# Reading an antibody interface on a RelE/ParE toxin

The binder covers a patchwork of loops, strand faces and the C-terminal tail, where aromatic side chains lie among charged ones. This surface belongs to a bacterial RelE/ParE family toxin from a type II toxin-antitoxin system, and the binder is an antibody Fv.

Target: MRVVRYHPEAREEFLRQVAWYAGFSTRLAERYDRAVRKAEVQAAEAPEQWPPYSFRTRRIIDRTFKFSLVYFHNENEIYVVALAPMQRKPAYWKARLSDG

Starting design: VH: EVQLQESGPSLVKPSQTLSLTCSVTGDSKTRGIWSWIRKFPGNKLEYMGYIIFETMTNYHPSLKSRISITRDTSKNQYYLQLNSVTTEDTATYYCARGNLEYWGQGTSVTVSS VL: DIVLTQSPATLSVTPGDSVSLSCRASQSIEDFLHWYQQKSHESPRLLIKYASTSMSGIPSRFSGSGSGTDFTLSINSVETEDFGMYFCQQEDVQADTFGGGTKLEIK

Backbone model:
């Protein structure tokens, strides 16, 4: 199974969202974490079965917590470029593709 | 403005390794996808592969056993290595950046004895 | 693998004519289709991204349309600088492909 790696800003999105849910309850934050981990496993097991998105990415949508796991892949790894909230503008994460 | 320039040998012998460099100058705030593309005699274009985030590569399936794309961020350079070349690898080679928004001028490579 | 079929292979026109270039995908690619122009002795230039979005600096006479499997690049009132090769390209994470090209030439 492919190794999952996160862009630093995507990891910050995850941590921010975990903290936000934890403000309501620890249990809700744990459910969010499990939803993200489920998306990671789905991408790692069958990366080509999920819809193409812009800039050569694919995305897995979670409708419960309203995020998209936006990723690149190859034979060895999944690289998560965004944990995109559904309410944000499409491709707001494209700045992360620049050297920085 | 972003400028890309390919460099390397114009003639390579069969079975050798083709090594090309893409040098990038100007504003580097374009998208970080770095690609190699080639055009065969007869105007057929082939997308060879890309590198992003310094180590994440994706290659054309027909090339995956003999292609390598690497990056030197400190020199703002990208490299193509194509092993075990044959006359069928004769082409004009282009580097491109920003999901093919910026292309180099191309470098003609002939594979011949 | 996704095959892009461009037609016609050659299109001979007089400056001032309006033309349409076709690109057909072997399976749906939604709007992940791009158009390039390559003039003689030049590198390819991206004209249209995502089927219909014109790149900055591209003359308004160029427009793209279509989705799914059928895509069209339209050139309204061809100018002498427009002659050359036109390629469509689909964006797939594993294997991008280009169409075989349409040569736009003077009649």
């Amino acid at each position: 199974m492919r190794v999952v790696r996160y862009h630093p800003e995507a990891r910050e999105e995850f941590l921010r969202q975990v903290a936000w849910y934890a403000g309501f309850s620890t249990r809700l934050a744990e459910r969010y974490d499990r939803a993200v981990r489920k998306a990671e496993v789905q991408a790692a097991e069958a990366p080509e079965q999920w819809p193409p998105y812009s800039f050569r990415t694919r995305r897995i949508i979670d409708r419960t917590f309203k995020f998209s796991l936006v990723y690149f892949h190859n034979e060895n790894e999944i690289y998560v470029v965004a944990l995109a909230p559904m309410q944000r503008k499409p491709a707001y994460w494209k700045a992360r593709l620049s050297d920085g | 403005e972003v400028q890309l320039q390919e460099s390397g040998p114009s003639l390579v012998k069969p079975s050798q390794t083709l090594s090309l460099t893409c040098s990038v100058t100007g504003d580097s705030k374009t998208r970080g996808i770095w690609s190699w593309i080639r055009k065969f005699p007869g105007n057929k274009l082939e997308y060879m592969g890309y590198i992003i985030f310094e180590t994440m590569t994706n290659y054309h399936p027909s090339l995956k056993s003999r292609i390598s794309i690497t990056r030197d961020t400190s020199k703002n350079q990208y490299y193509l290595q194509l092993n075990s070349v044959t006359t069928e690898d004769t082409a004009t080679y282009y580097c491109a950046r920003g999901n093919l928004e910026y292309w180099g001028q191309g470098t003609s490579v002939t594979v011949s004895s | 693998d996704i095959v892009l079929t461009q037609s016609p292979a050659t299109l001979s026109v007089t400056p001032g004519d309006s033309v349409s270039l076709s690109c057909r995908a072997s399976q749906s690619i939604e709007d992940f289709l791009h158009w390039y122009q390559q003039k003689s002795h030049e590198s390819p230039r991206l004209l249209i991204k995502y089927a219909s979005t014109s790149m900055s600096g591209i003359p308004s006479r160029f427009s793209g349309s279509g989705s799914g499997t059928d895509f069209t690049l339209s050139i309204n009132s061809v100018e002498t600088e427009d002659f050359g090769m036109y390629f469509c390209q689909q964006e797939d994470v594993q294997a991008d492909t280009f169409g075989g090209g349409t040569k736009l030439e003077i009649k």

All structures and binding changes here are computed, not measured. Numbering runs sequentially along each chain, following no antibody scheme. Each variant is built on, and compared with, the best design so far.

## Variant 1

Problem: Heavy Thr30 grazes target Ser98, heavy Asn99 touches target Phe55 and hydrogen-bonds to Arg56, and light Phe32 rests on target Pro52 and Tyr53. What follows from heavy p.Thr30Gln and p.Asn99Trp with light p.Phe32Val?

Solution: The combination is computed to be unfavorable. No reliable pose emerges, so contacts cannot explain why.

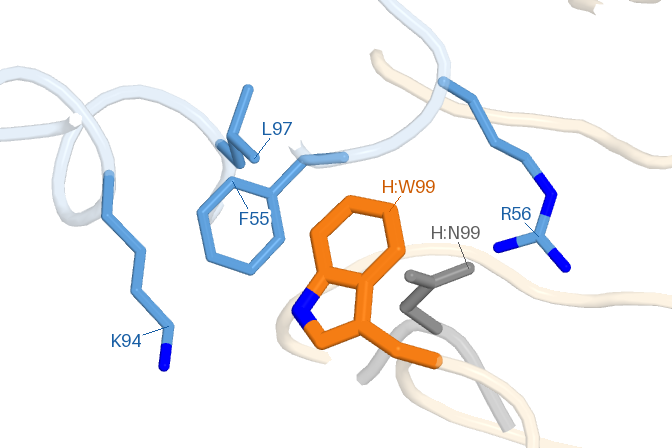
Heavy p.Asn99Trp near target Phe55 and Arg56, with the old side chain gray, the new orange and target residues blue. Dashes in these pictures mark polar contacts in a single prediction; the description keeps to bonds found in a majority of the models.

## Variant 2

Problem: Heavy Ile33, in CDR-H1, lies against target Arg56. What does heavy p.Ile33Phe do?

Solution: It is computed to be favorable and is kept. The ring reaches target Phe55 and Phe72 as well as Arg56, probably filling space between them. Heavy Ile52 trades target Phe72 for Leu97.

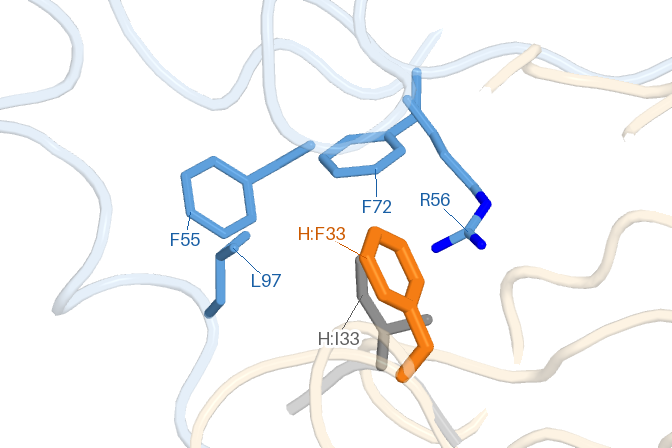
Heavy p.Ile33Phe with target Phe55, Arg56 and Phe72.

## Variant 3

Problem: Heavy Leu100 brushes target Arg56, with which light Asp96 forms a salt bridge. How do heavy p.Leu100Gly and light p.Asp96Leu fare?

Solution: Together they are computed to be unfavorable. The glycine makes no lasting contact, and the new leucine meets Arg56 without balancing its charge, a plausible cost.

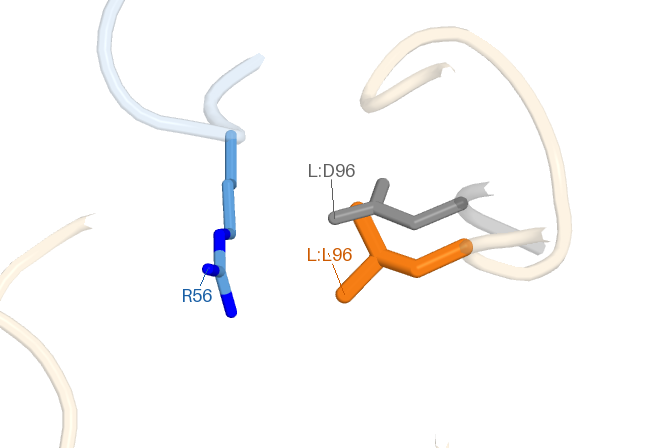
Light p.Asp96Leu beside target Arg56.

## Variant 4

Problem: Light Asp96, in CDR-L3, pairs with target Arg56. What about light p.Asp96Arg alone?

Solution: This reversal is computed to be strongly unfavorable, leaving no dependable pose. Repulsion between the two arginines is a likely cause.

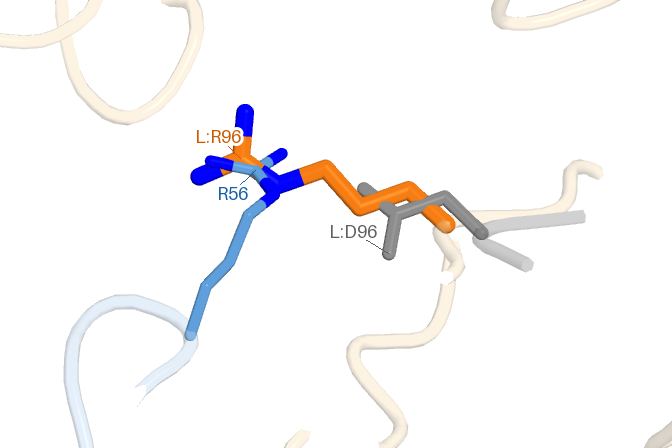
Light p.Asp96Arg near target Arg56, overlaid on the earlier pose.

## Variant 5

Problem: Heavy Phe53 contacts target Phe72, Tyr79 and Leu97, light Tyr50 hydrogen-bonds to target Phe55's backbone, and light Asp96 pairs with target Arg56. What comes of heavy p.Phe53Asp with light p.Tyr50Phe and p.Asp96His?

Solution: The set is computed to be highly unfavorable, and its placement is uncertain. Putting charge in a hydrophobic patch and removing polar partners could both contribute.

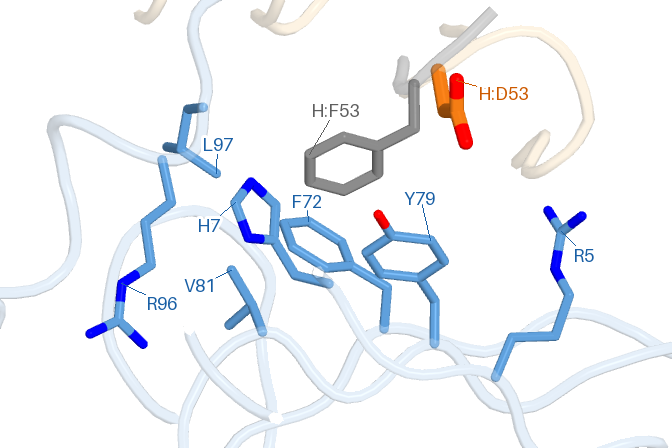
Heavy p.Phe53Asp near target Phe72, Tyr79 and Leu97, overlaid on the earlier pose.

## Variant 6

Problem: Heavy Leu100, in CDR-H3, only skims target Arg56. Does heavy p.Leu100Ala matter?

Solution: It is computed to be neutral and is not kept. Alanine makes no stable contact, suggesting that leucine contributes little.

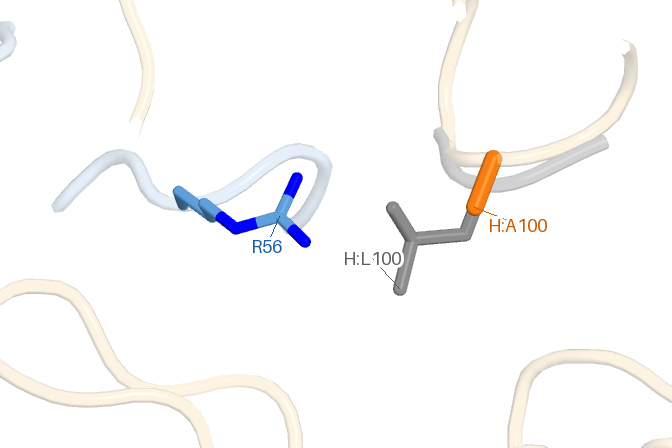
Heavy p.Leu100Ala near target Arg56.

## Variant 7

Problem: Given that same glancing contact with target Arg56, what does heavy p.Leu100Tyr bring?

Solution: This too is computed to be neutral, so leucine stays. Tyrosine hardly reaches Arg56, and some contacts shift elsewhere. The position appears peripheral, which points toward light Asp96 as the loss in variant 3.

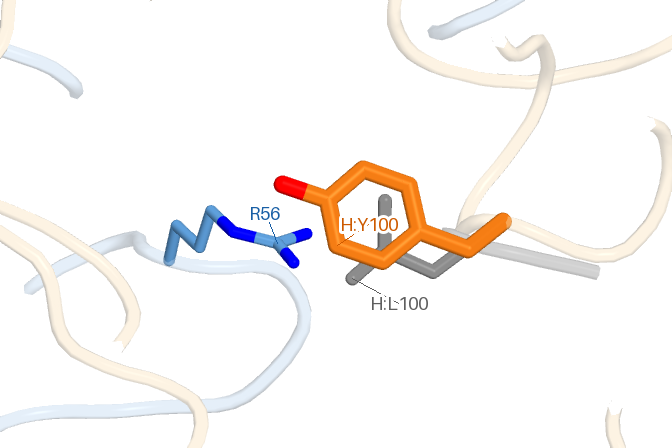
Heavy p.Leu100Tyr near target Arg56.

## Variant 8

Problem: Heavy Met56, in CDR-H2, covers target Phe72, His73, Asn74 and Glu77, while light Tyr50 bonds to target Phe55's backbone. What happens with heavy p.Met56Phe and light p.Tyr50Thr?

Solution: The pair is computed to be favorable, and both carry forward. The phenylalanine retains methionine's neighbors and adds target Tyr79. The threonine loses contact, and light Asp96's salt bridge lapses. Broader aromatic packing may outweigh those losses, though neither substitution is tested alone.

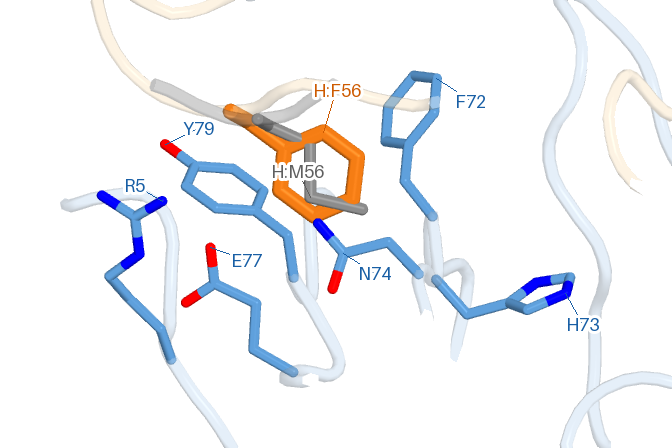
Heavy p.Met56Phe with target Phe72, His73, Asn74, Glu77 and Tyr79.

## Variant 9

Problem: Heavy Phe33 meets target Phe55, Arg56 and Phe72, light Ser28 grazes target Pro52, and light Phe32 covers target Pro52, Tyr53 and Ser54. How do heavy p.Phe33Tyr and light p.Ser28Asp and p.Phe32Tyr perform?

Solution: They are computed to be unfavorable. Heavy Tyr33 hydrogen-bonds to target Phe55's backbone and light Tyr32 to target Ser54's, but packing on Phe55 and Pro52 disappears. Light Asp28 holds no contact. The new bonds may not repay the lost packing.

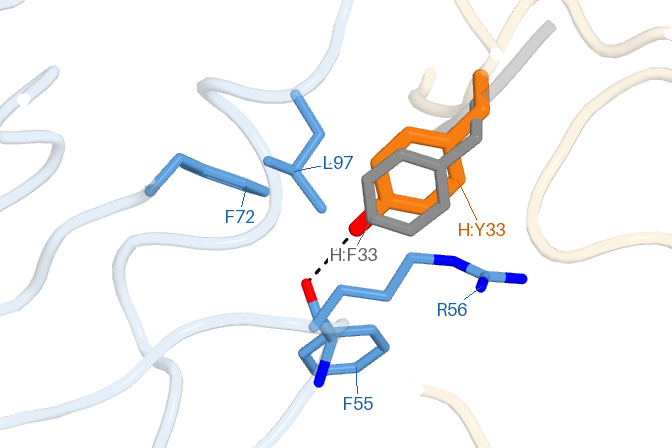
Heavy p.Phe33Tyr with target Phe55, Arg56 and Phe72.

## Variant 10

Problem: Heavy Arg31 lies along target Ala95, Leu97 and Ser98. Light Glu30 brushes target Pro51, Pro52 and Arg59, and light Asp92 pairs with target Arg58. What results from heavy p.Arg31Thr with light p.Glu30Asp and p.Asp92Ser?

Solution: The trio is computed to be favorable and is adopted. Heavy Thr31 skims the target's tail, light Ser92 grazes target Pro52, and light Asp30 makes no persistent contact. Light Asp96 regains its salt bridge to target Arg56, which may help, but no single substitution can be credited.

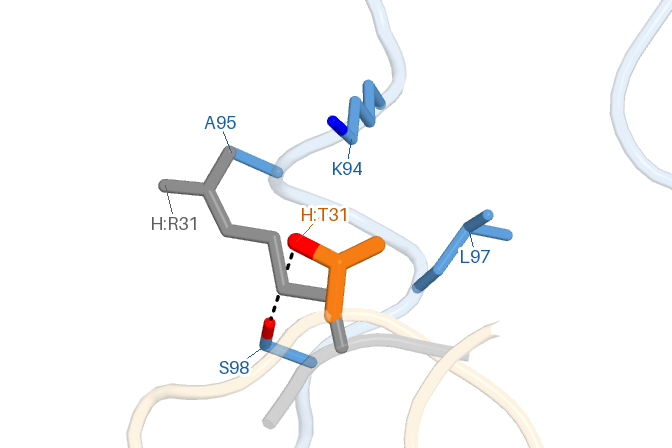
Heavy p.Arg31Thr with target Lys94, Ala95, Leu97 and Ser98.

## Variant 11

Problem: Heavy Gly32 lightly touches target Leu97 and Ser98, heavy Asn58 hydrogen-bonds to target His73's backbone, and light Ser92 grazes target Pro52. What of heavy p.Gly32Arg and p.Asn58Tyr with light p.Ser92Leu?

Solution: The result is computed to be strongly unfavorable. Heavy Arg32 gains a salt bridge to target Asp99, and light Leu92 packs against target Pro52. However, heavy Tyr58 loses the His73 bond and heavy Asn99 its bond to target Arg56. Added bulk may unsettle the fit.

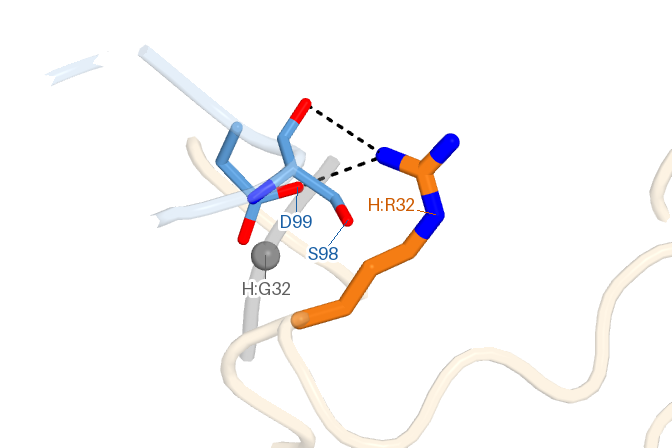
Heavy p.Gly32Arg near target Ser98 and Asp99, with the old binder overlaid on the new pose.

## Variant 12

Problem: Heavy Lys29 brushes target Ser98, and heavy Phe33 sits against target Phe55, Arg56 and Phe72. How do heavy p.Lys29Arg and p.Phe33Met compare?

Solution: These are computed to be very unfavorable. The arginine has no lasting partner. Methionine keeps the ring's neighbors, yet heavy Asn99 and light Glu91 lose contacts with target Arg56. Perhaps a rigid ring positions that arginine better.

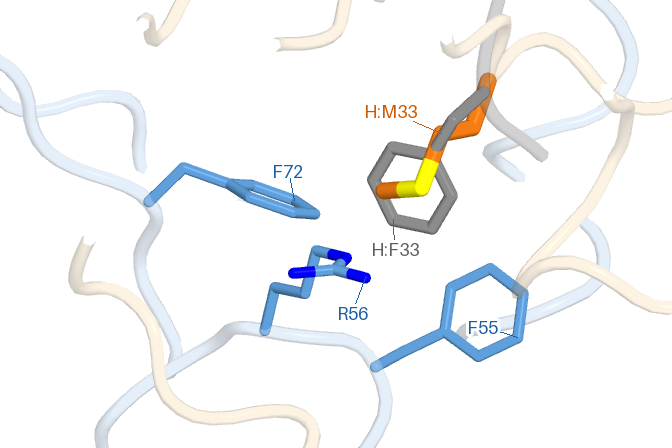
Heavy p.Phe33Met with target Phe55, Arg56 and Phe72.

## Variant 13

Problem: Heavy Ile52 rests on target Leu97, while heavy Leu100 and light Ser92 skim target Arg56 and Pro52, respectively. What do heavy p.Ile52His and p.Leu100Gly with light p.Ser92Leu yield?

Solution: They are computed to be sharply unfavorable, with no trustworthy pose. Polar histidine may suit Leu97 poorly, but the cause remains unresolved.

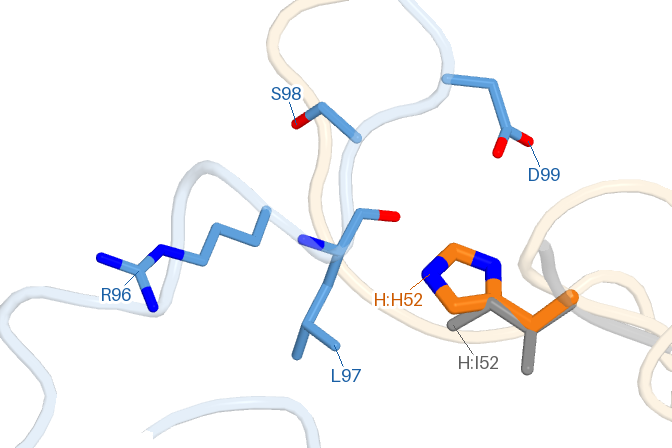
Heavy p.Ile52His near target Arg96, Leu97, Ser98 and Asp99.

## Variant 14

Problem: Heavy Phe56 spans target Phe72, His73, Asn74, Glu77 and Tyr79. What does the hydroxyl of heavy p.Phe56Tyr change?

Solution: It is computed to be strongly unfavorable. Tyrosine hydrogen-bonds to the backbone of target His73 and Asn74 but stops packing on His73. Burying the hydroxyl may cost more than those bonds return.

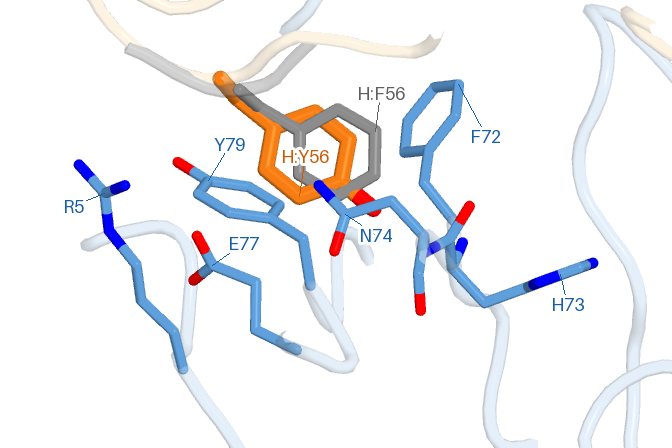
Heavy p.Phe56Tyr with target Phe72, His73, Asn74, Glu77 and Tyr79.

## Variant 15

Problem: Heavy Ile52 contacts target Leu97, and heavy Asn58 bonds to target His73's backbone. Where do heavy p.Ile52Gln and p.Asn58His lead?

Solution: The pair is computed to be highly unfavorable. Glutamine exchanges packing on Leu97 for a bond to its backbone, and histidine only grazes His73. Either loss could be responsible.

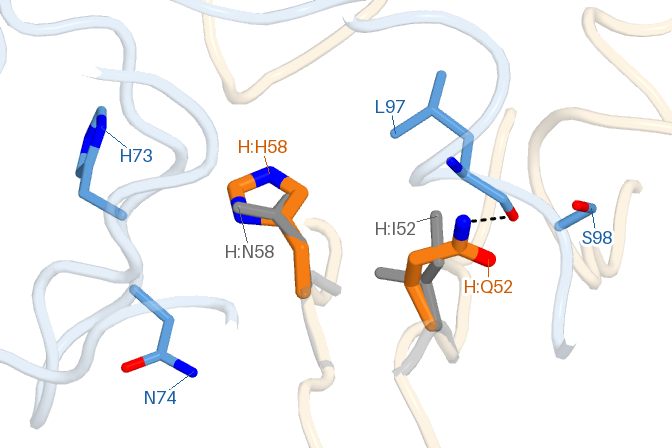
Heavy p.Ile52Gln and p.Asn58His with target His73, Asn74, Leu97 and Ser98.

## What this target wants

Variant 10 is the best design overall, with a confidently modelled interface and far better predicted binding than the start. It carries heavy p.Arg31Thr, p.Ile33Phe and p.Met56Phe, and light p.Glu30Asp, p.Tyr50Thr and p.Asp92Ser.

Final design: VH: EVQLQESGPSLVKPSQTLSLTCSVTGDSKTTGFWSWIRKFPGNKLEYMGYIIFETFTNYHPSLKSRISITRDTSKNQYYLQLNSVTTEDTATYYCARGNLEYWGQGTSVTVSS VL: DIVLTQSPATLSVTPGDSVSLSCRASQSIDDFLHWYQQKSHESPRLLIKTASTSMSGIPSRFSGSGSGTDFTLSINSVETEDFGMYFCQQESVQADTFGGGTKLEIK

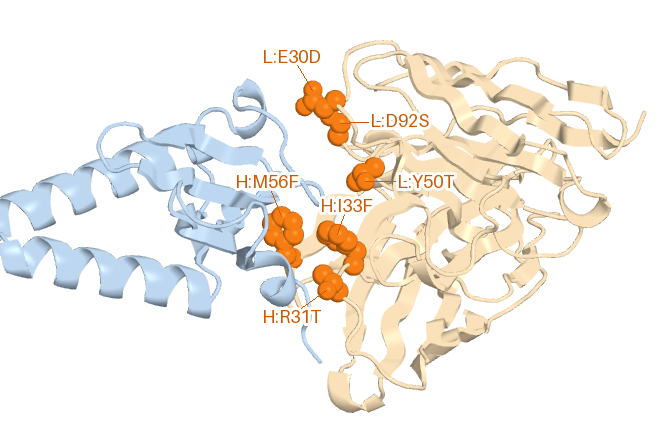
The final complex, with the target pale blue, the binder pale orange and substituted side chains as orange spheres.

The predictions favor phenylalanines at heavy 33, 53 and 56 around target Phe72, and hydrophobic heavy Ile52 against target Leu97. Target Arg56 suits an acidic partner at light 96 and a hydrogen bond from heavy Asn99, while heavy Asn58 secures target His73's backbone. Heavy 100 tolerates both alanine and tyrosine.

The clearest things to avoid are positive charge at light 96 and tyrosine at heavy 56. Combined substitutions also caution against trading hydrophobic packing for hydrogen bonds, since extra polar contacts repeatedly accompany poorer predicted binding.